Designing a minibinder against the carrier domain of cyclosporin synthetase

The target was the carrier domain of cyclosporin synthetase simA from Tolypocladium inflatum.

Target sequence: APRNDTEIVLCEEYADILGTEVGITDNFFDMGGHSLMATKLAARLSRRLDTRVTVKEVFDKPVLADLAASIEQGS

Starting binder sequence: SEPLRLYKEILRMFKEIFKENGIDEDDAFYFRKRFRKEVLEKAKKLSDEELKRMLRERKRELREIKKEFNQ

Folding the sequences together gives this model.
Amino acid sequence: APRNDTEIVLCEEYADILGTEVGITDNFFDMGGHSLMATKLAARLSRRLDTRVTVKEVFDKPVLADLAASIEQGS
Amino acid sequence: SEPLRLYKEILRMFKEIFKENGIDEDDAFYFRKRFRKEVLEKAKKLSDEELKRMLRERKRELREIKKEFNQ
Repeated sequence: APRNDTEIVLCEEYADILGTEVGITDNFFDMGGHSLMATKLAARLSRRLDTRVTVKEVFDKPVLADLAASIEQGS
Repeated sequence: SEPLRLYKEILRMFKEIFKENGIDEDDAFYFRKRFRKEVLEKAKKLSDEELKRMLRERKRELREIKKEFNQ
């Protein structure tokens, strides 16, 4: 279950883009994500969280909780 | 070939979208590297027709991404 506002947003966007519900330990690419979806995710997260979320970050930290932690550190 | 042409077209469209929206060149680099790997892996498993269909789908997805950058 998501533990903070950042993880809530990520769960919503992972689920919307991937077409299936996800947990905070799920890996974006293991759940069927691909490079264009990662680009879409980064763009959506940047807007919703009002901070720069890069495609590099999604590739480097595809597990939802890890990406959320990275975003929280950089904000 | 048609798959190669579609692949190159997607890269050109992506570059234009990133330039128009002031998007980081590092992000364009990471997308290009991963997209190339994804296409090469699929080319090993898919017929030319299946690969073309996948690439056309990616092109449609890229148009959706462009809309999201329009704010």

Nothing was measured in the lab: all structures and outcomes were computational predictions.

1. The binder substitution Y30A, in helix 2, made the modelled interaction stronger. Like the tyrosine, Ala30 rested against target Lys56 and Phe59. Elsewhere, binder Arg34 reached target Ser35 and binder Glu68 gained a salt bridge to target Arg47, while binder Asp27 lost one to target Arg52. The smaller side chain may have let the binder settle more closely. This variant became the parent sequence.

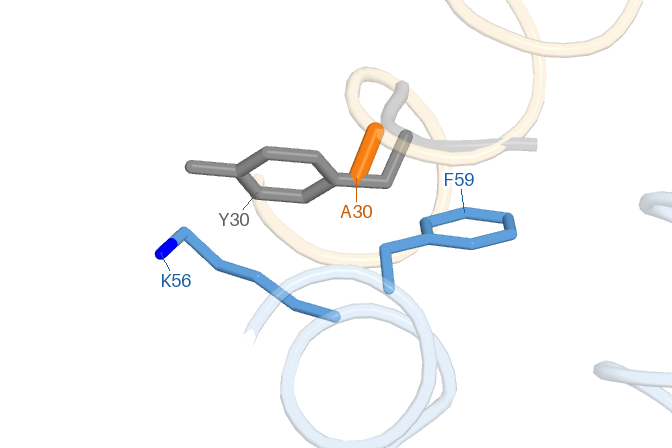
Y30A is shown with the old side chain in gray, the new one in orange, and target Lys56 and Phe59 in blue. Each close-up shows one of several predicted models, with close polar atoms joined by dashes; the discussion ignores those that don't recur across predictions.

2. With A30V, L62K and E68L, predicted binding was much weaker. The binder could not be placed reliably, leaving only the old contacts as clues. Its Glu68 had formed salt bridges with target Arg44 and Arg47, which leucine cannot do, although the other substitutions may also have contributed.

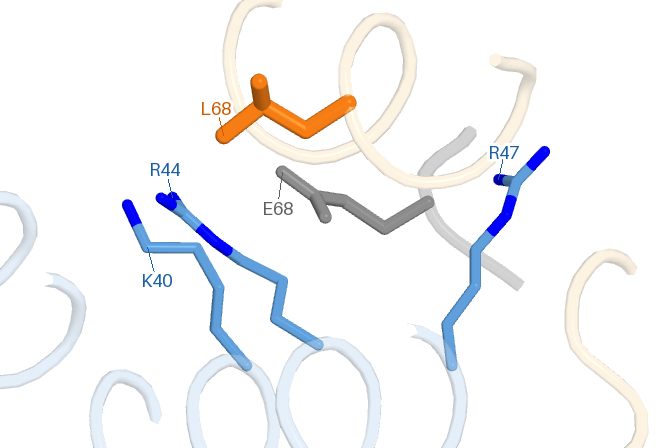
E68L is shown with target Lys40, Arg44 and Arg47.

3. Combining D27F, E61Q and I65Y greatly weakened the modelled interaction, and no dependable arrangement of the complex emerged. Binder Asp27 had hydrogen-bonded to the backbone of target Val55 and Lys56, a role closed to a phenylalanine side chain. Tyrosine may also have been too bulky where binder Ile65 had met target Leu36, Thr39 and Lys40.

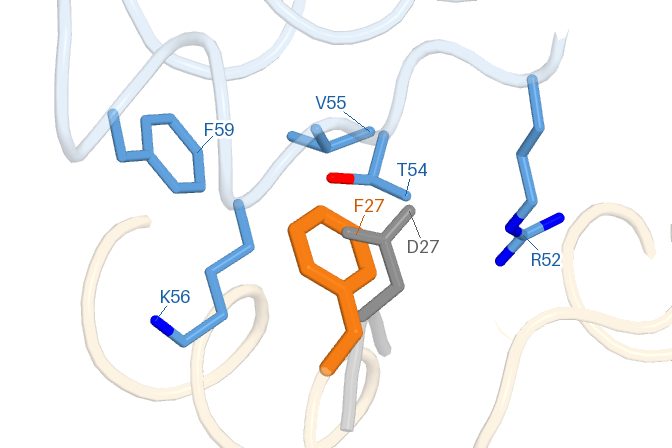
D27F is shown with the variant laid onto the parent's pose, near target Arg52, Thr54, Val55 and Lys56.

4. The variant carrying R58A, L62F and I65T, all in helix 3, had weaker predicted binding. Binder Phe62 reached target Leu36 and Thr39, but Ala58 gave up the arginine's packing against target His34 and only grazed Leu36, and Thr65 kept only target Lys40. Binder Glu68 also lost its salt bridge to target Arg47. The new packing apparently did not repay these losses.

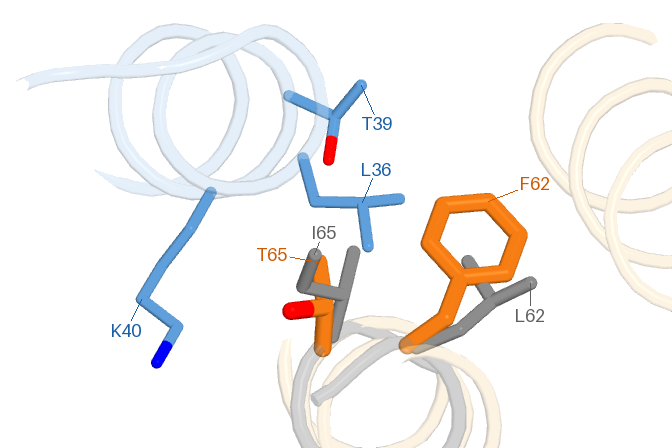
I65T and L62F are shown with target Leu36, Thr39 and Lys40.

5. F31L, E38D and E61S together left predicted binding far weaker, with no trustworthy model of the complex. In the parent sequence, binder Phe31 lay against target Ser35 and Leu36, and binder Glu38 hydrogen-bonded to the side chain and backbone of that serine. Aspartate keeps the charge but is one carbon shorter, so lost reach was one possible cause.

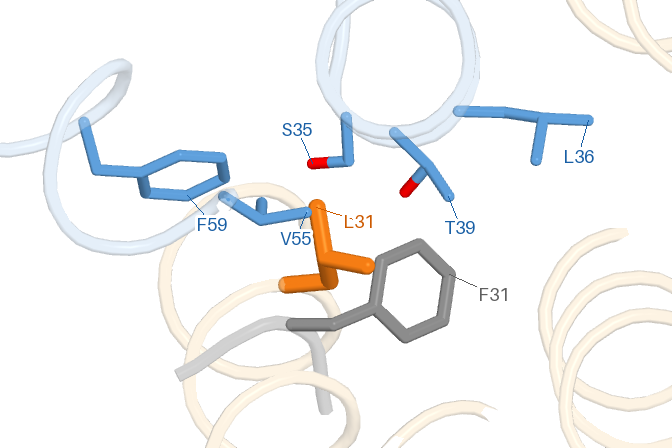
F31L is shown with target Ser35, Leu36, Thr39, Val55 and Phe59.

6. A30L alone weakened the modelled interaction. Leucine touched target Lys56 and Phe59 just as alanine had, so the contacts did not explain the difference. Since alanine had also outperformed tyrosine, the position appeared to favor a small side chain.

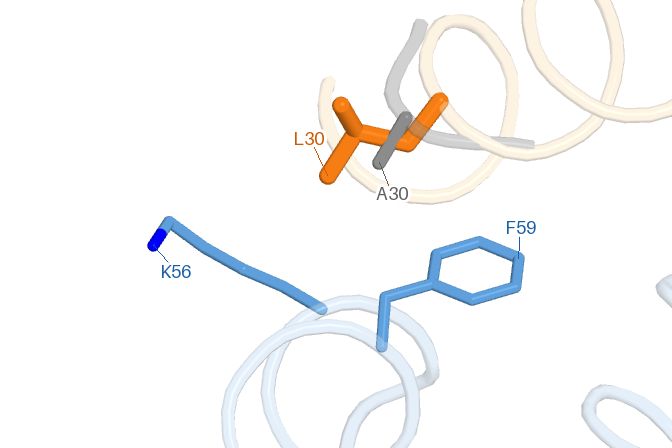
A30L is shown beside target Lys56 and Phe59.

7. After K19E, in helix 1, predicted binding was essentially unchanged. Neither side chain made lasting contact with the target, which probably explained why a charge reversal was tolerated. The parent sequence was kept.

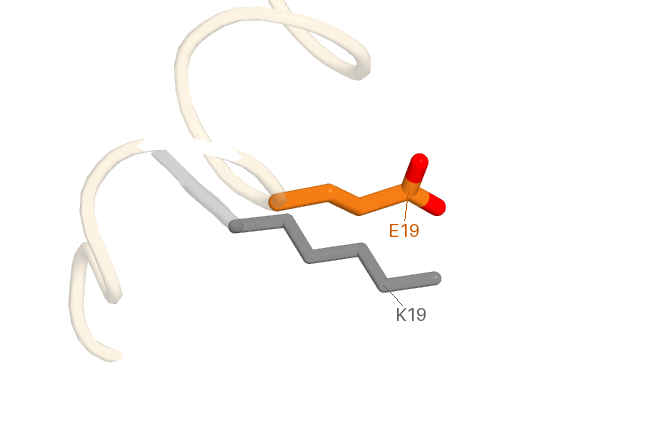
K19E is shown with no target residue close enough to draw.

8. The single substitution E38V made the modelled interaction much weaker, and the binder's placement became uncertain. Valine is short and nonpolar, and its side chain cannot replace the hydrogen bonds from binder Glu38 to target Ser35. With no other substitution involved, this suggested that the glutamate was an important anchor for helix 2.

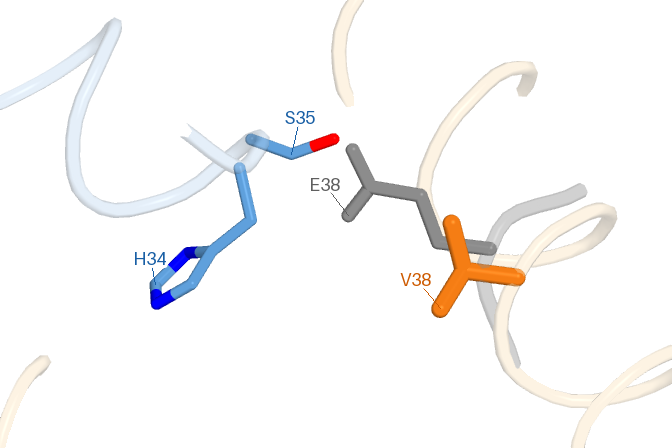
E38V is shown with target His34 and Ser35.

9. E16R, D26E and I65V gave stronger predicted binding. Binder position 16 stayed out of contact, while the longer Glu26 reached target Lys56, which aspartate had not. Val65 kept target Thr39 and Lys40 but released Leu36, and binder Gln71 gained a hydrogen bond to target Arg47. The gain could not be assigned to any one substitution, and all three entered the parent sequence.

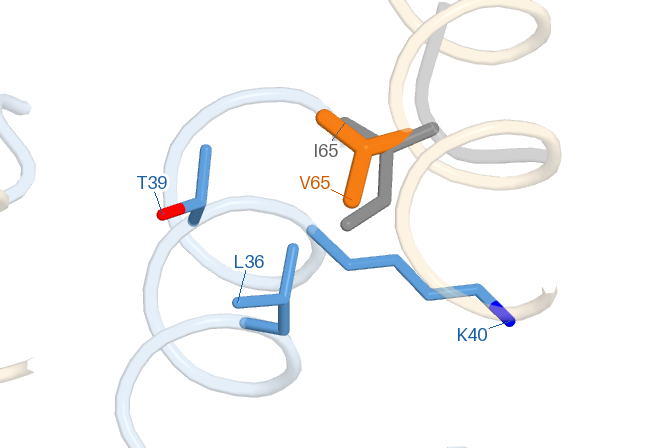
I65V is shown with target Leu36, Thr39 and Lys40.

10. With E64I, V65I and F69H, the modelled interaction got weaker. Binder position 64 still only brushed target Lys40, and Ile65 traded target Thr39 for Leu36. The more polar His69 scarcely reached target Ala43, where phenylalanine had packed, and binder Glu68 lost its packing against target Arg44 and its backbone hydrogen bond with Arg47. The end of helix 3 may therefore have sat less snugly.

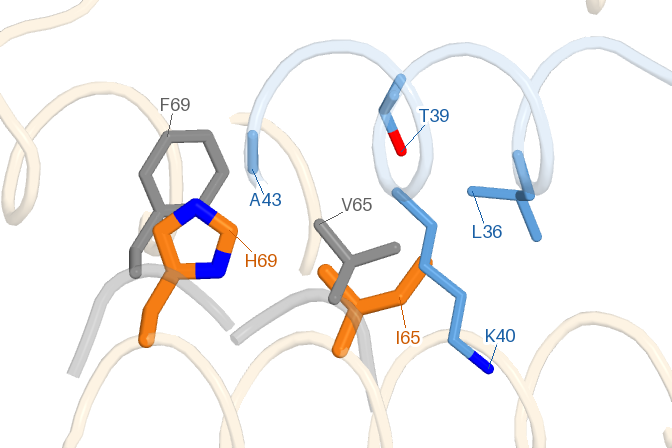
V65I and F69H are shown with target Leu36, Thr39, Lys40 and Ala43.

11. A variant with F35M, E61D and F69M showed much weaker predicted binding. Binder Met35 lost the ring's contact with target Leu36, and Met69 only skimmed target Ala43. Binder Asp61 lay against target Leu36 instead of hydrogen-bonding to His34. The binder also lost a salt bridge and a hydrogen bond to target Arg47, so several losses may have added up.

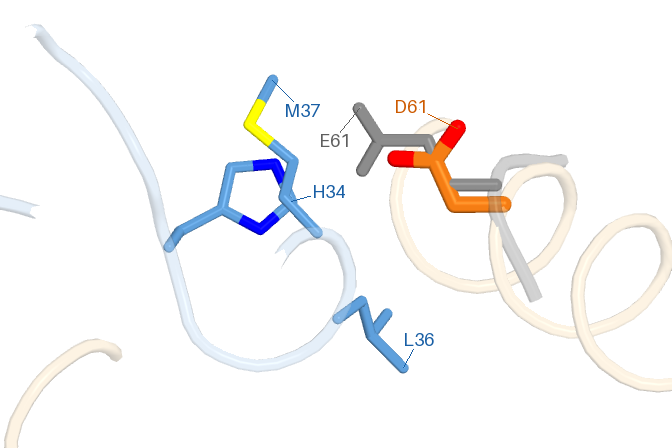
E61D is shown with target His34, Leu36 and Met37.

12. K42A made no appreciable difference to the modelled interaction. This helix 2 position had no persistent target contact as either lysine or alanine, and the parent sequence stayed as it was.

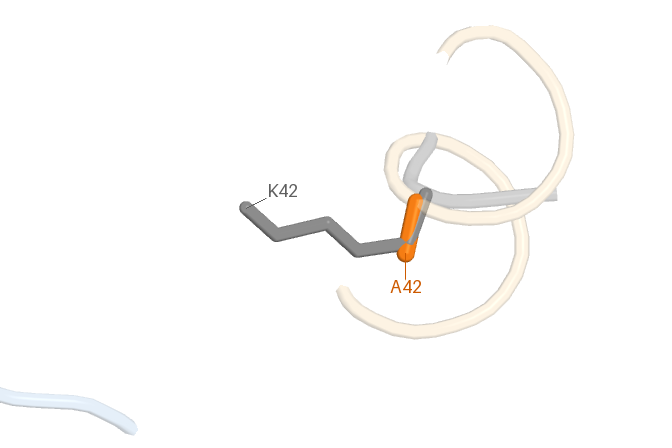
K42A is shown with no target residue near enough to include.

13. E68K by itself made predicted binding far weaker. Binder Glu68 had formed salt bridges with target Arg44 and Arg47, whereas lysine put a positive charge close to Arg44. Binder Gln71 also lost its hold on target Arg47. The likely cause was that repulsion had replaced attraction at this basic patch.

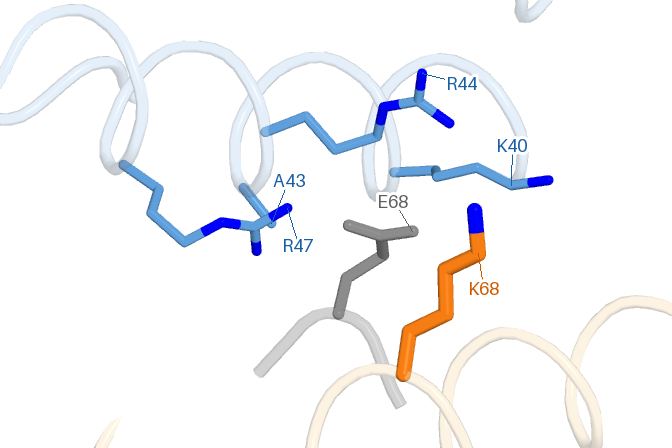
E68K is shown with target Lys40, Ala43, Arg44 and Arg47.

14. F14M, K42A and E61Y made the modelled interaction much stronger. Where binder Glu61 had hydrogen-bonded to target His34, Tyr61 spread across His34, Leu36, Met37 and Lys40, a surface whose ring and aliphatic groups plausibly suited an aromatic partner. The flexible Met14 kept target Thr39 and added Leu36. Binder Phe31 gained target Phe59, binder Glu64 settled against target Lys40, and binder Val65 shifted to target Leu36, although binder Gln71 lost its hydrogen bond. K42A had been neutral alone, so the gain probably came from one or both of the others. All three were carried into the parent sequence.

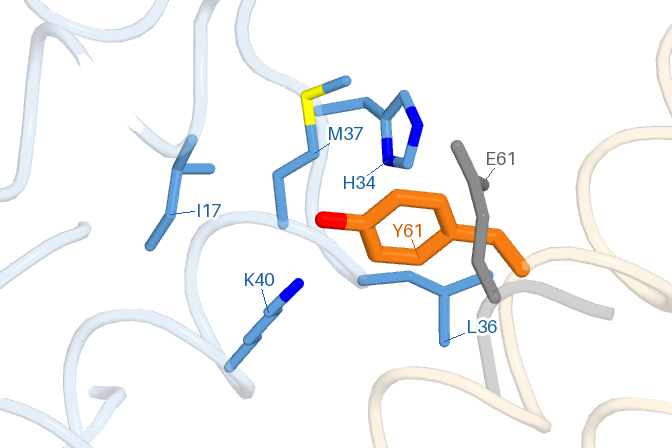
E61Y is shown with target Ile17, His34, Leu36, Met37 and Lys40.

15. With R58L, V65G and E68F, predicted binding weakened sharply. Binder Leu58 preserved the contacts with target His34 and Leu36, but Gly65 lost Leu36, and glycine also tends to destabilize helices. Phe68 lay against target Thr39 and Lys40, without the glutamate's salt bridges to Arg44 and Arg47. Binder positions 65 and 68 thus seemed the likelier sources of the decline.

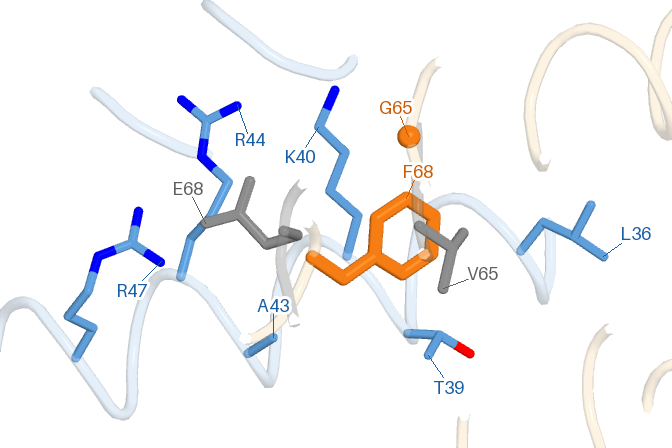
E68F and V65G are shown with target Leu36, Thr39, Lys40, Arg44 and Arg47.

16. A30D, F31L and V65L produced a weaker modelled interaction. Binder Asp30 made only glancing contact with target Val55, Lys56 and Phe59, Leu31 no longer reached target Phe59, and Leu65 moved from target Leu36 to Thr39 and Lys40. Binder Met14 and Phe18 both lost target Thr39. Poorer nonpolar packing appeared to outweigh a regained salt bridge between binder Asp27 and target Arg52.

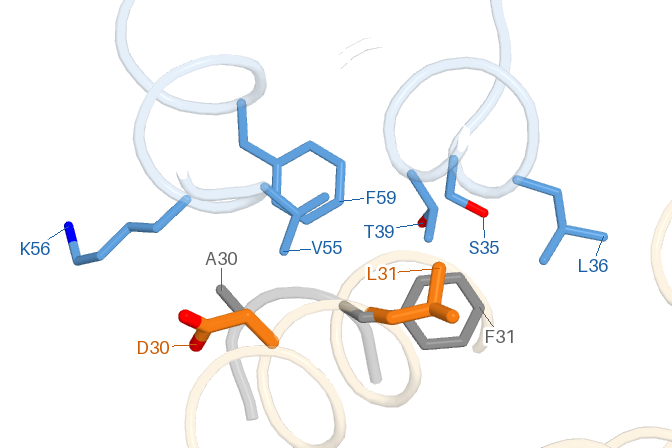
F31L and A30D are shown with target Ser35, Leu36, Val55, Lys56 and Phe59.

17. When E26D, A30L and E68K were combined, predicted binding was much weaker. The shorter Asp26 lost target Lys56, Leu30 kept the alanine's partners, and Lys68 again brought a positive charge near target Arg44. Both A30L and E68K had been unfavorable alone, and the size of this drop was consistent with a major role for the charge reversal.

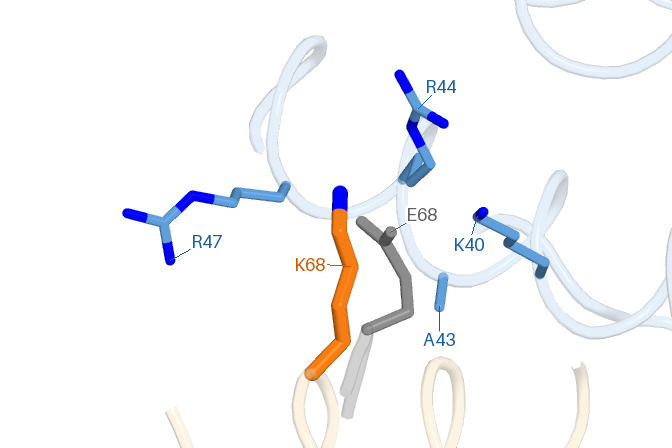
E68K is shown beside target Lys40, Ala43, Arg44 and Arg47.

18. The substitutions D27L, R58Q and Q71E weakened the modelled interaction greatly, leaving no reliable placement to inspect. A leucine side chain could not reproduce the hydrogen bonds from binder Asp27 to the backbone of target Val55 and Lys56. This echoed variant 3, although neither variant isolated position 27.

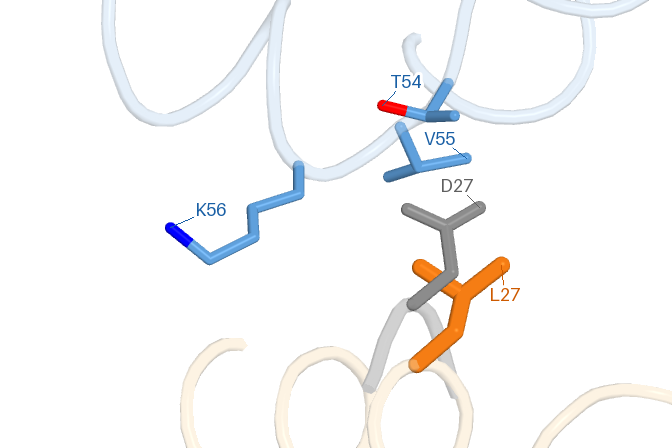
D27L is shown with target Thr54, Val55 and Lys56.

19. K19R, R34V and K37R left predicted binding about the same. Binder positions 19 and 37 stayed out of regular contact, and Val34 kept target Phe59 while giving up Phe29 and Ser35. The arginine's extra contacts therefore seemed dispensable in this combination. The variant was not adopted.

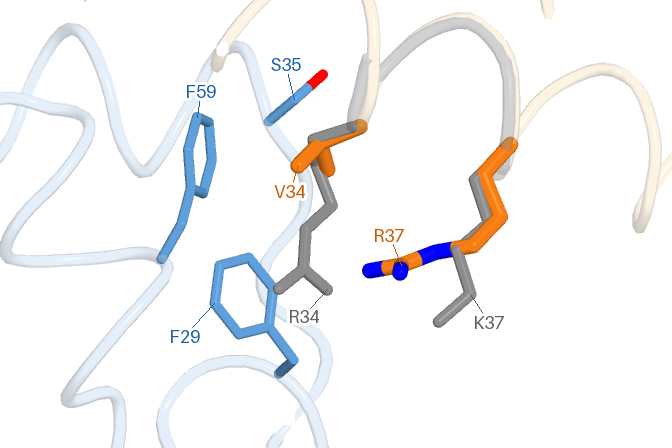
R34V and K37R are shown with target Phe29, Ser35 and Phe59.

The best design overall was variant 14, which carried F14M, E16R, D26E, Y30A, K42A, E61Y and I65V relative to the start. Its predicted binding was far stronger than that of the starting design, and its interface was modelled with confidence.

Final binder sequence: SEPLRLYKEILRMMKRIFKENGIDEEDAFAFRKRFRKEVLEAAKKLSDEELKRMLRERKRYLREVKKEFNQ

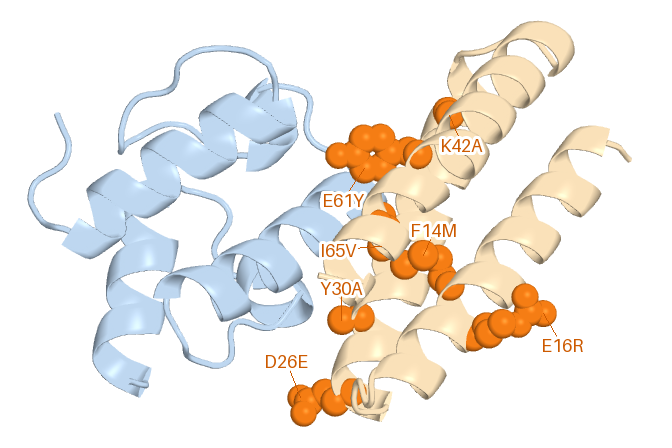
The whole final complex is shown with the target in pale blue, the binder in pale orange, and side chains that differ from the start as orange spheres.

Taken together, the predictions favored a binder that covered the target around Leu36, Thr39 and Phe59 with largely nonpolar side chains and flanked them with acidic anchors. The best-supported anchors, each tested by a single substitution, were binder Glu38, hydrogen-bonded to target Ser35, and binder Glu68, paired with target Arg44 and Arg47. Binder Asp27 appeared to serve similarly at the backbone of target Val55 and Lys56, though it was only changed in combinations.

For packing, the predictions favored a small alanine at binder position 30, against target Lys56 and Phe59. Less direct evidence supported aromatic rings at binder positions 31, 61 and 69: phenylalanine by target Leu36 and Phe59, tyrosine across target His34, Leu36, Met37 and Lys40, and phenylalanine by target Ala43, respectively. Medium-sized nonpolar side chains, binder Met14 and Val65, helped cover target Leu36. Binder positions 19 and 42, away from the interface, tolerated the changes tried.

The predictions most clearly disfavored a positive charge at binder position 68, loss of the hydrogen-bonding glutamate at 38, and bulk at 30. With less certainty, they also argued against nonpolar replacements at 27 or 68, glycine at 65, and giving up the phenylalanines at 31 and 69.